Researcher: A phenylalanine stands out from a strand at this site on the molybdopterin synthase sulfur carrier subunit from Actinopolyspora.

The target sequence is: MEPERNVPTSRPEHAGGAATDSPERAPSGGVRVLVRYFAGARAAAGTAEENVEVTPAEADSGVTVSDVLRQVLAAHDARLGRVVAACSFLVDGVAVRDESTPVSDGSEVDVLPPFAGG

The starting design, a 65-residue minibinder, is: NSFANAEEANEEYRELITLLIRVIEKLMEKIRKMMKQGTSEEEIINVIKPWLKVISDIYKELASV

Backbone model:
């Protein structure tokens, strides 16, 4: 009866193993979204566009426009928040009726304020 | 926060034109599918309304440049 005390339970968590995985576009199960701002939303955001890393509110539920906007507003001041409240949105050219609309990794979300005249 | 207004206006103008074309293409795909499925005229109109609002806002922005 030889007790085998060698437990070479190799931890696949070594840096090499993690580095060989390919999901670097979606860290921790989130998605990467390009957000583009137009007109007054561009002025309020201070940029024409930005990449936003968005994690879904619930695991396995997917990312929605609402999640994207929450992340954007957390990174910006109240001025953008006021403008965004009046905006229309597009996901990959598709008009958004409801902020629960799903958003995929690599999608583009366009932020369009109503025409204010000029 | 000062901009090179001509350069930024030209870039935003190009972006809006590209976006407008993309939205129209997606809308036509959606209408074609609804017609193929036998969707009623009333339902088609209701579905496209938010698209027309977006198209209108893009067009008005382009016309204001």
């Amino acid at each position: 009866m030889e007790p085998e005390r060698n437990v070479p339970t190799s931890r696949p968590e070594h840096a090499g193993g993690a580095a060989t995985d390919s999901p670097e576009r979606a860290p921790s199960g989130g998605v990467r979204v390009l957000v583009r701002y137009f007109a007054g939303a561009r002025a309020a955001a201070g940029t024409a566009e930005e990449n936003v890393e968005v994690t879904p509110a619930e695991a396995d539920s997917g990312v929605t426009v609402s999640d994207v906007l929450r992340q954007v507003l957390a990174a910006h001041d109240a001025r953008l928040g006021r403008v965004v409240a009046a905006c229309s949105f597009l996901v990959d050219g598709v008009a958004v009726r409801d902020e629960s609309t799903p958003v995929s990794d690599g999608s583009e979300v366009d932020v369009l304020p109503p025409f204010a005249g000029g | 926060n000062s901009f090179a207004n001509a350069e930024e206006a030209n870039e935003e103008y190009r972006e809006l034109i590209t976006l407008l074309i993309r939205v129209i293409e997606k809308l036509m795909e959606k209408i074609r599918k609804m017609m193929k499925q036998g969707t009623s005229e009333e339902e088609i109109i209701n579905v496209i309304k938010p698209w027309l609002k977006v198209i209108s806002d893009i067009y008005k922005e382009l016309a204001s440049v």

How do they meet?

Modeller: All structures and outcomes here are computed, with each change's effect inferred from a predicted complex rather than measured. That phenylalanine is the target's F38, covered by L16 and L19 of the binder's first helix. The second helix runs from the target's V94 and A95 to L112 and F115. Each variant is compared with its parent, the best design so far.

Researcher: Do the substitutions D57E, I58V and E61A make this a weaker binder?

Modeller: Yes, it is predicted to be weaker. E57 rests against the target's P114, losing the aspartate's hydrogen bond to the F115 backbone. V58 still meets target L112, while position 61 moves from target A39 to F115. The smaller side chains may fill this region less well.

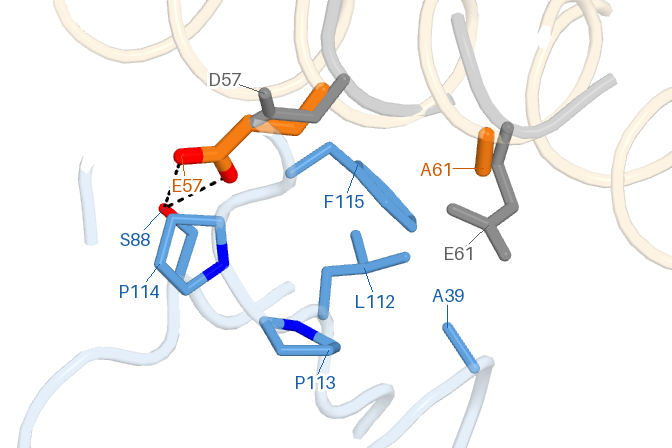
D57E and E61A near target A39, P114 and F115, with old side chains gray, new ones orange and target residues blue. Here and below, any dashes link polar atoms that lie close in one sampled model; the discussion ignores those that don't recur across predictions.

Researcher: What do E15A and P50Y do to affinity?

Modeller: They raise predicted affinity, and this becomes the parent. Proline only grazed target A95 and R97, whereas tyrosine lies along A95, V96 and R97 and hydrogen bonds to the V96 backbone. A15 settles against target F38, and the binder's E12 takes over the salt bridge to R42. Either substitution could be responsible.

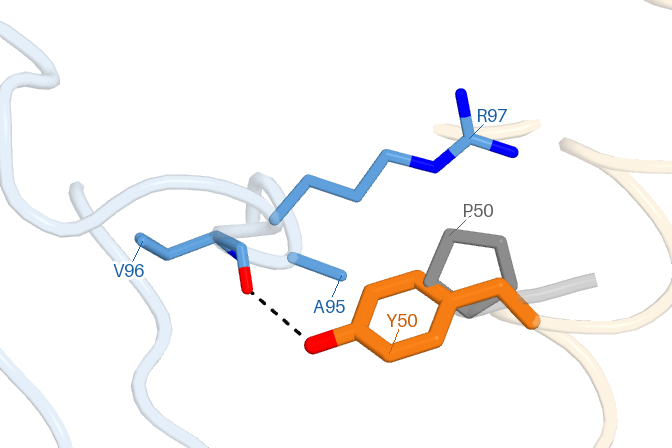
P50Y beside target A95, V96 and R97.

Researcher: Briefly: D57M, K60I and S64T, and binding?

Modeller: They greatly impair modelled binding. Methionine trades the aspartate's contacts with target P114 and the F115 backbone for S88 and L112. I60 stays against F115, but T64 loses touch with it. A looser hold on the target's tail is one possible cause.

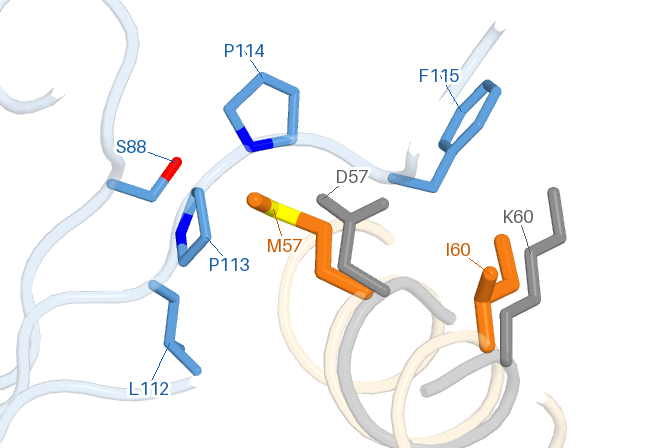
D57M and K60I near target S88, L112 and F115.

Researcher: Is it weaker with A15E, L19A and Y50R?

Modeller: Much weaker in the prediction, with no reliable placement on the target. Alanine would shorten the side chain that reached target F38 and D110, and arginine would put a positive charge beside target R97, where the tyrosine lay. Both seem unfavorable, though neither is isolated.

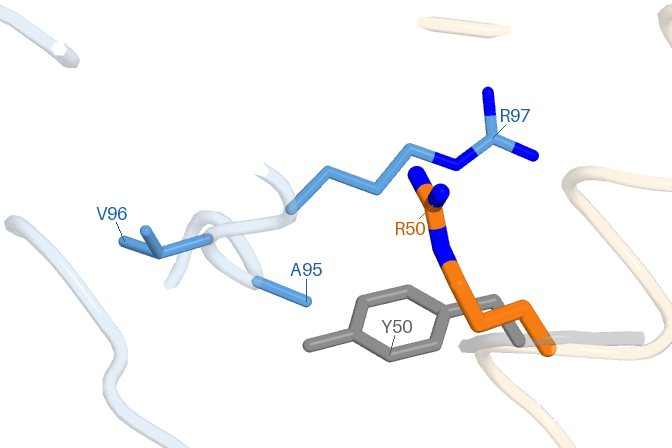
Y50R laid onto the parent's pose, beside target A95, V96 and R97.

Researcher: How do L19R and R22K affect affinity?

Modeller: Predicted affinity falls sharply, and the binder's position becomes uncertain. R19 would bring charge against the target's F38 ring, apparently a poor trade even with D110 nearby. Lysine keeps the charge at 22 but may not reproduce arginine's salt bridges to target D92 and E108.

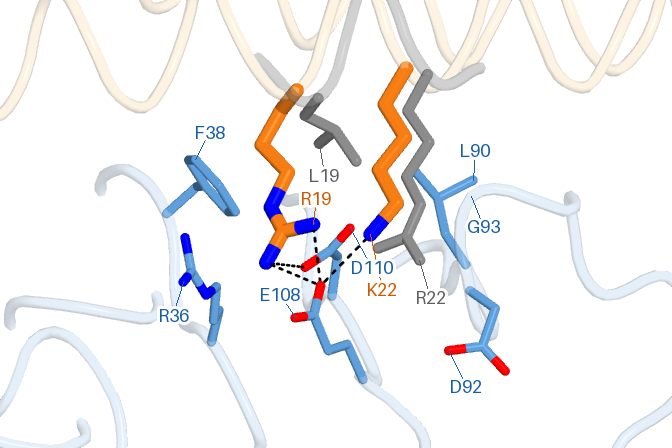
L19R and R22K near target F38, D92, E108 and D110.

Researcher: E12M with D57K, and binding?

Modeller: Computed binding is badly impaired, leaving no trustworthy arrangement. In the parent, E12 touches target F38, hydrogen bonds to the A39 backbone and pairs with R42. Methionine cannot supply that polar chemistry. Lysine also reverses the charge beside target P114 and F115, so the blame may be shared.

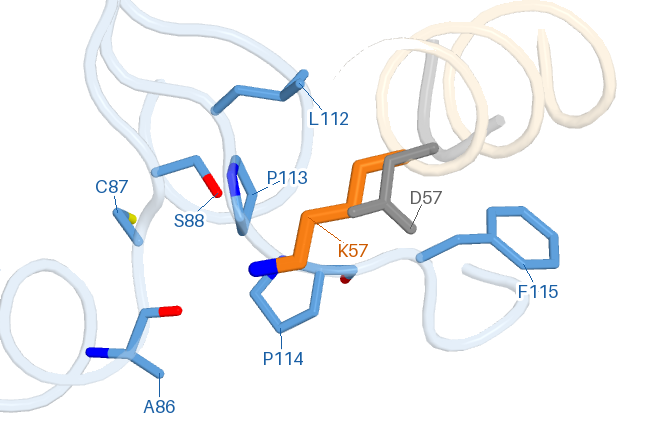
D57K laid onto the parent's pose, near target S88, P114 and F115.

Researcher: Do N46W, W51I and I58V weaken it?

Modeller: Yes, greatly, as predicted, and no clear binding mode emerges. The parent's N46 makes a backbone hydrogen bond with target R97, W51 covers V94 and A95, and I58 meets L112. Shrinking the latter two side chains plausibly removes nonpolar contact, while a tryptophan at 46 may be hard to accommodate.

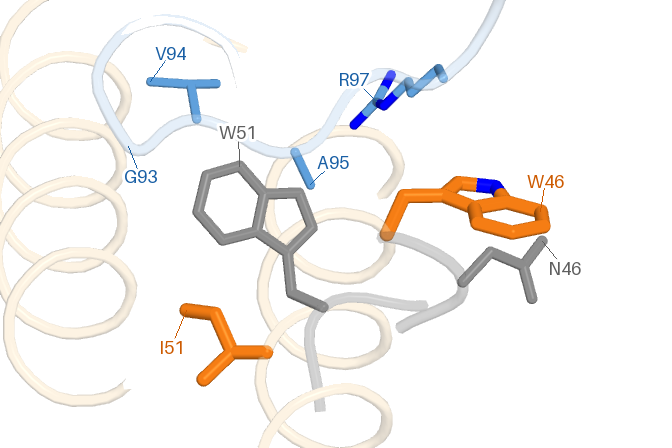
N46W and W51I near target V94, A95 and R97.

Researcher: What happens to affinity with Y50L and E61L?

Modeller: Predicted affinity is about the same, so the parent stays. Leucine at 50 keeps only target R97, and L61 keeps A39 but leaves F115. The binder's D57 loses P114 and its hydrogen bond to F115, while L19 gains target L112. Gains may offset losses, but evidently the design can manage without those hydrogen bonds from 50 and 57.

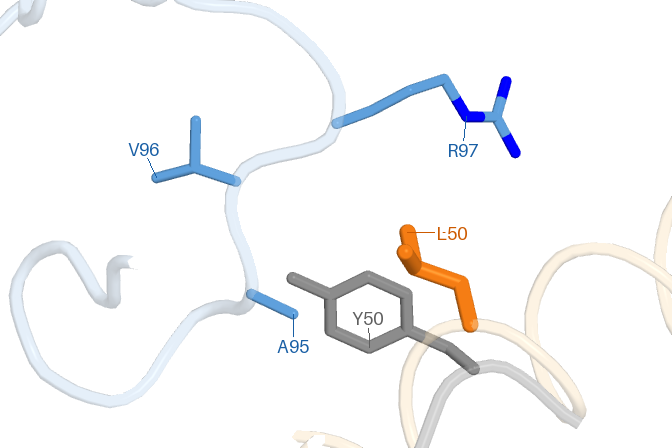
Y50L beside target A95, V96 and R97.

Researcher: Briefly: S2D and S64A?

Modeller: Essentially no effect on expected binding, and neither is kept. Position 2 has no lasting contact with the target either way. Alanine rests against target F115 as serine did, suggesting the hydroxyl is dispensable.

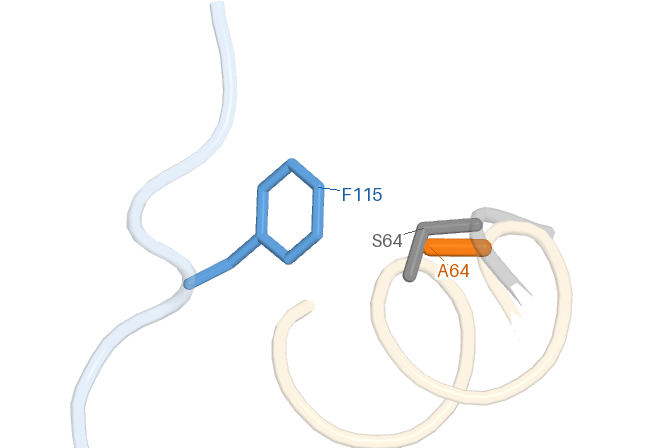
S64A beside target F115.

Researcher: Is the variant with N1Y and L19E a weaker binder?

Modeller: Far weaker by prediction, and it cannot be placed with confidence. N1 only brushed target A43, so position 19 is the likelier cause. Glutamate would put a negative charge against the target's nonpolar F38 and next to its acidic D110.

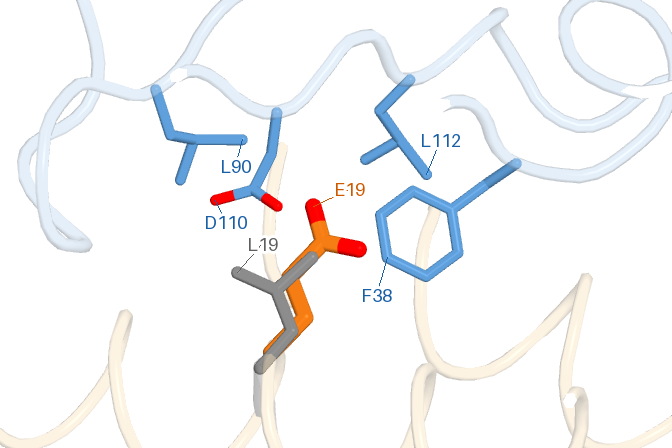
L19E laid onto the parent's pose, among target F38, L90, D110 and L112.

Researcher: What do N1S, N46D and E61L do to affinity?

Modeller: They increase modelled affinity, and all carry forward. D46 forms a salt bridge with target R97 in place of a backbone hydrogen bond. S1 sits clear of the target, and L61 only skims A39, L112, P113 and F115. Again the binder's L19 gains L112 while D57 loses its hydrogen bond. The new charge pair is an appealing explanation, though it is not tested alone.

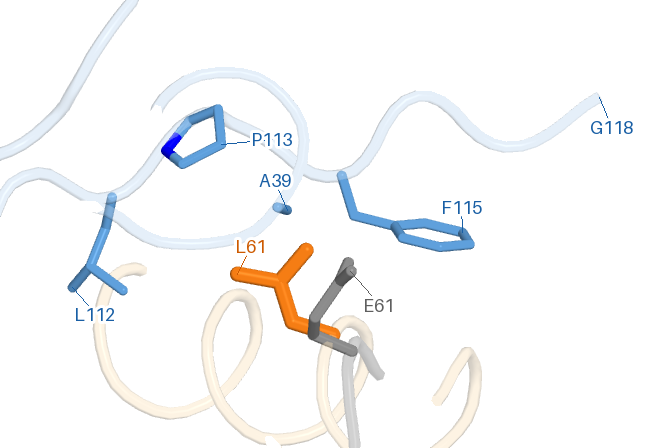
E61L near target A39, L112, P113 and F115.

Researcher: And binding with E12F and Y50F?

Modeller: It is predicted to suffer heavily. F12 still touches target F38 but loses the A39 hydrogen bond and R42 salt bridge. F50 still covers target A95 to R97, without bonding to V96. The binder's E8, A15 and L19 also lose contacts. Since an earlier variant tolerates losing the tyrosine's hydrogen bond, I suspect position 12.

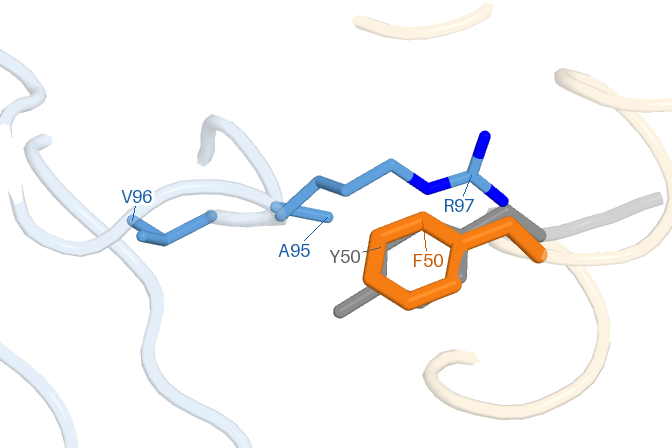
Y50F beside target A95, V96 and R97.

Researcher: Do L19I and D57I make it weaker?

Modeller: Not weaker; the prediction is stronger, and this is the new parent. I19 keeps target F38, L90 and D110 but releases L112, which the binder's L61 now meets. The binder's V54 shifts from target L90 to A95. I57, like the aspartate, only glances off the target around S88 and P114. A better nonpolar fit is plausible, but the contacts do not clearly explain the gain.

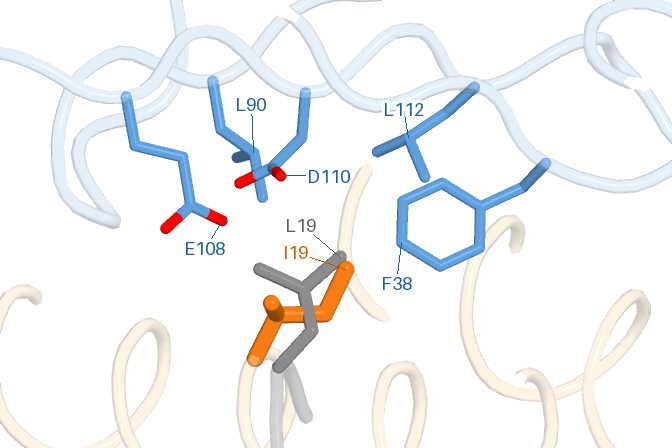
L19I among target F38, L90, D110 and L112.

Researcher: How does affinity respond to E12I and I57W?

Modeller: Computed affinity drops steeply, with no dependable docking. Isoleucine cannot make glutamate's bonds to target A39 and R42, echoing the other nonpolar replacements at 12. Tryptophan may also crowd the target around S88 and P114.

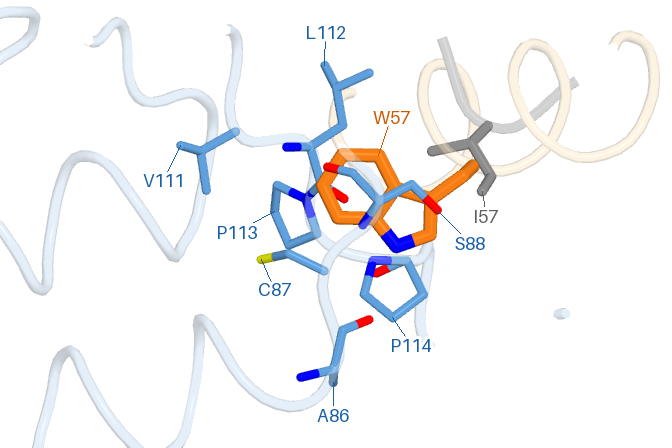
I57W laid onto the parent's pose, near target S88, L112 and P114.

Researcher: Briefly: E8F, A15E and I19L?

Modeller: They impair predicted binding. F8 leaves the target, giving up a salt bridge to R42. E15 pairs with R42 instead, displacing the binder's E12 from that role, and sits near the target's like-charged E49. L19 touches the same residues as isoleucine. The rearranged charges may account for the loss.

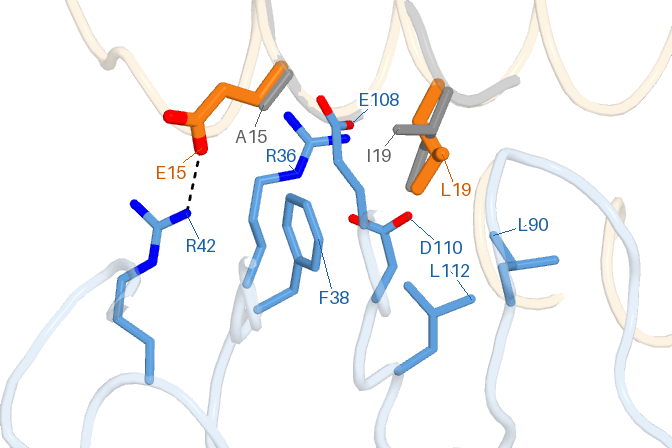
I19L and A15E near target F38, R42, L90 and D110.

Researcher: Would I19L with W51H bind more weakly?

Modeller: Yes, according to the prediction. Histidine keeps target A95 and hydrogen bonds to its backbone, but lets go of V94. L19 retains its partners, while the binder's D46 loses target R97 and L61 loses L112. The smaller ring may be a poor substitute, although both variants restoring leucine at 19 fare worse.

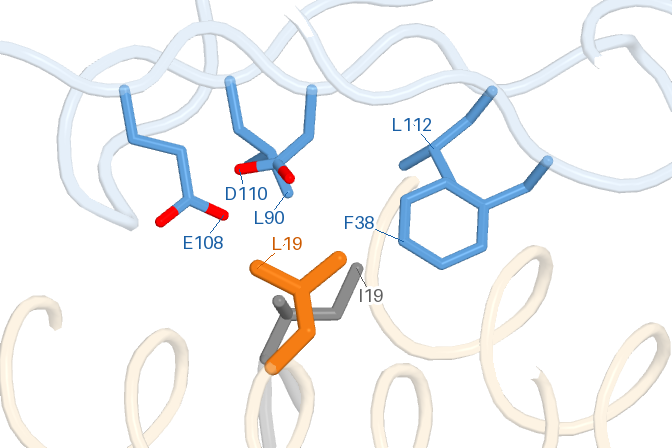
I19L among target F38, L90, D110 and L112.

Researcher: What do R22K and Y50L do to affinity?

Modeller: They reduce expected affinity. Lysine touches target G93 but loses arginine's salt bridge to D92. Leucine keeps target A95 and R97 but loses V96, and the binder's D46 parts from R97. Y50L is tolerated alongside E61L, which points tentatively to position 22, though the parent differs.

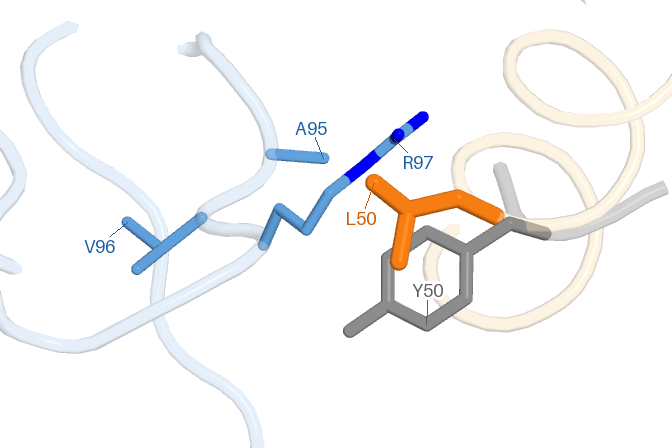
Y50L beside target A95, V96 and R97.

Researcher: V23P with I58V, and binding?

Modeller: Modelled binding is severely impaired, and the complex is no longer well defined. V23 sat against target L90 and G93, and proline probably distorts the helix there. Valine also shortens the side chain facing target L112.

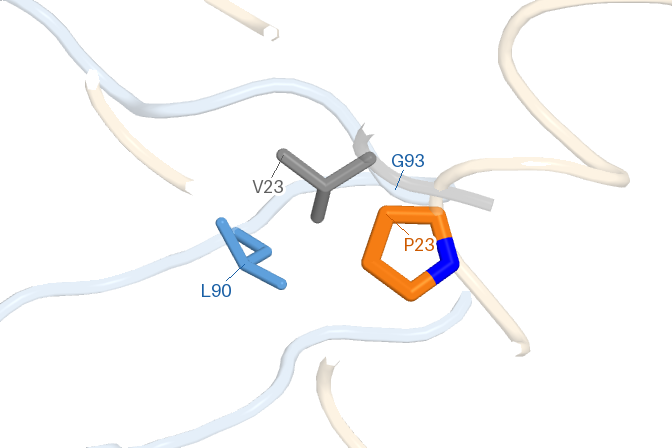
V23P beside target L90 and G93.

Researcher: Do T39K and S64G weaken the binder?

Modeller: Not weaker, just about equivalent in the prediction, so the parent stands. The binder's position 39 lies in a loop away from the target. Glycine gives up target F115 and merely brushes A116, suggesting that contact contributes little.

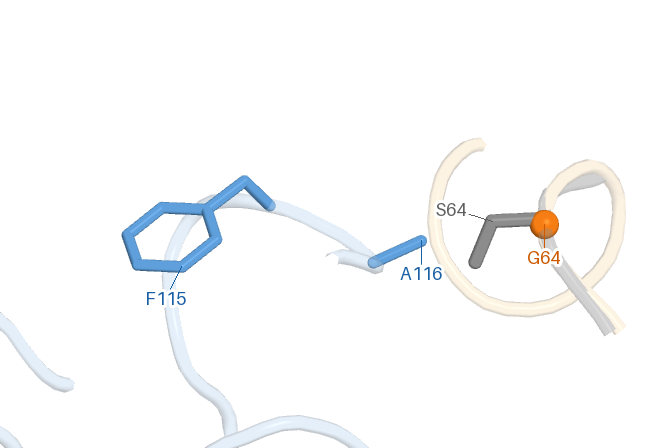
S64G near target F115 and A116.

Researcher: Which design is best overall?

Modeller: The one carrying N1S, E15A, L19I, N46D, P50Y, D57I and E61L. It has a confidently modelled interface and is predicted to bind far better than the start.

Its sequence is: SSFANAEEANEEYRALITILIRVIEKLMEKIRKMMKQGTSEEEIIDVIKYWLKVISIIYKLLASV

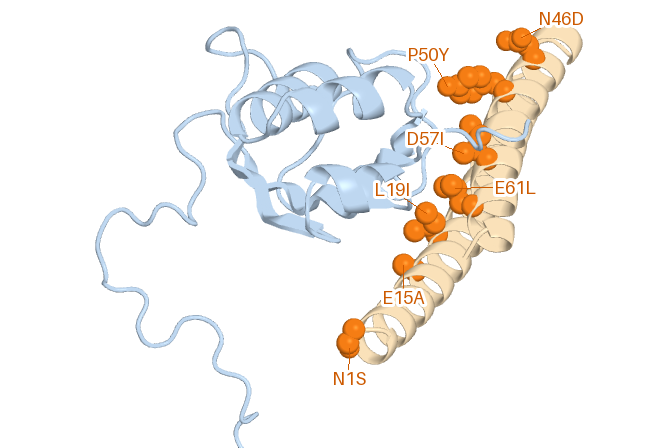
The final complex, with the target pale blue, the binder pale orange and side chains that differ from the start as orange spheres.

Researcher: What does this target want from a binder?

Modeller: Substitutions come in groups, so individual preferences remain inferences. The predictions favor a nonpolar core over the target's F38, L90 and L112, supplied by binder A15, L16, I19, V23, I58 and L61. They favor aromatic rings at binder positions 50 and 51 along the target's V94 to R97 loop, although leucine at 50 can be tolerated.

Around that core, they favor complementary charges: binder E8 and E12 for target R42, with E12 also bonding to the A39 backbone, binder R22 for target D92, and binder D46 for target R97. Position 57 accepts isoleucine, and 64 tolerates alanine or glycine.

The predictions argue against a nonpolar residue at 12, charge or alanine at 19, lysine at 22, proline at 23, and smaller side chains at 51 or 58.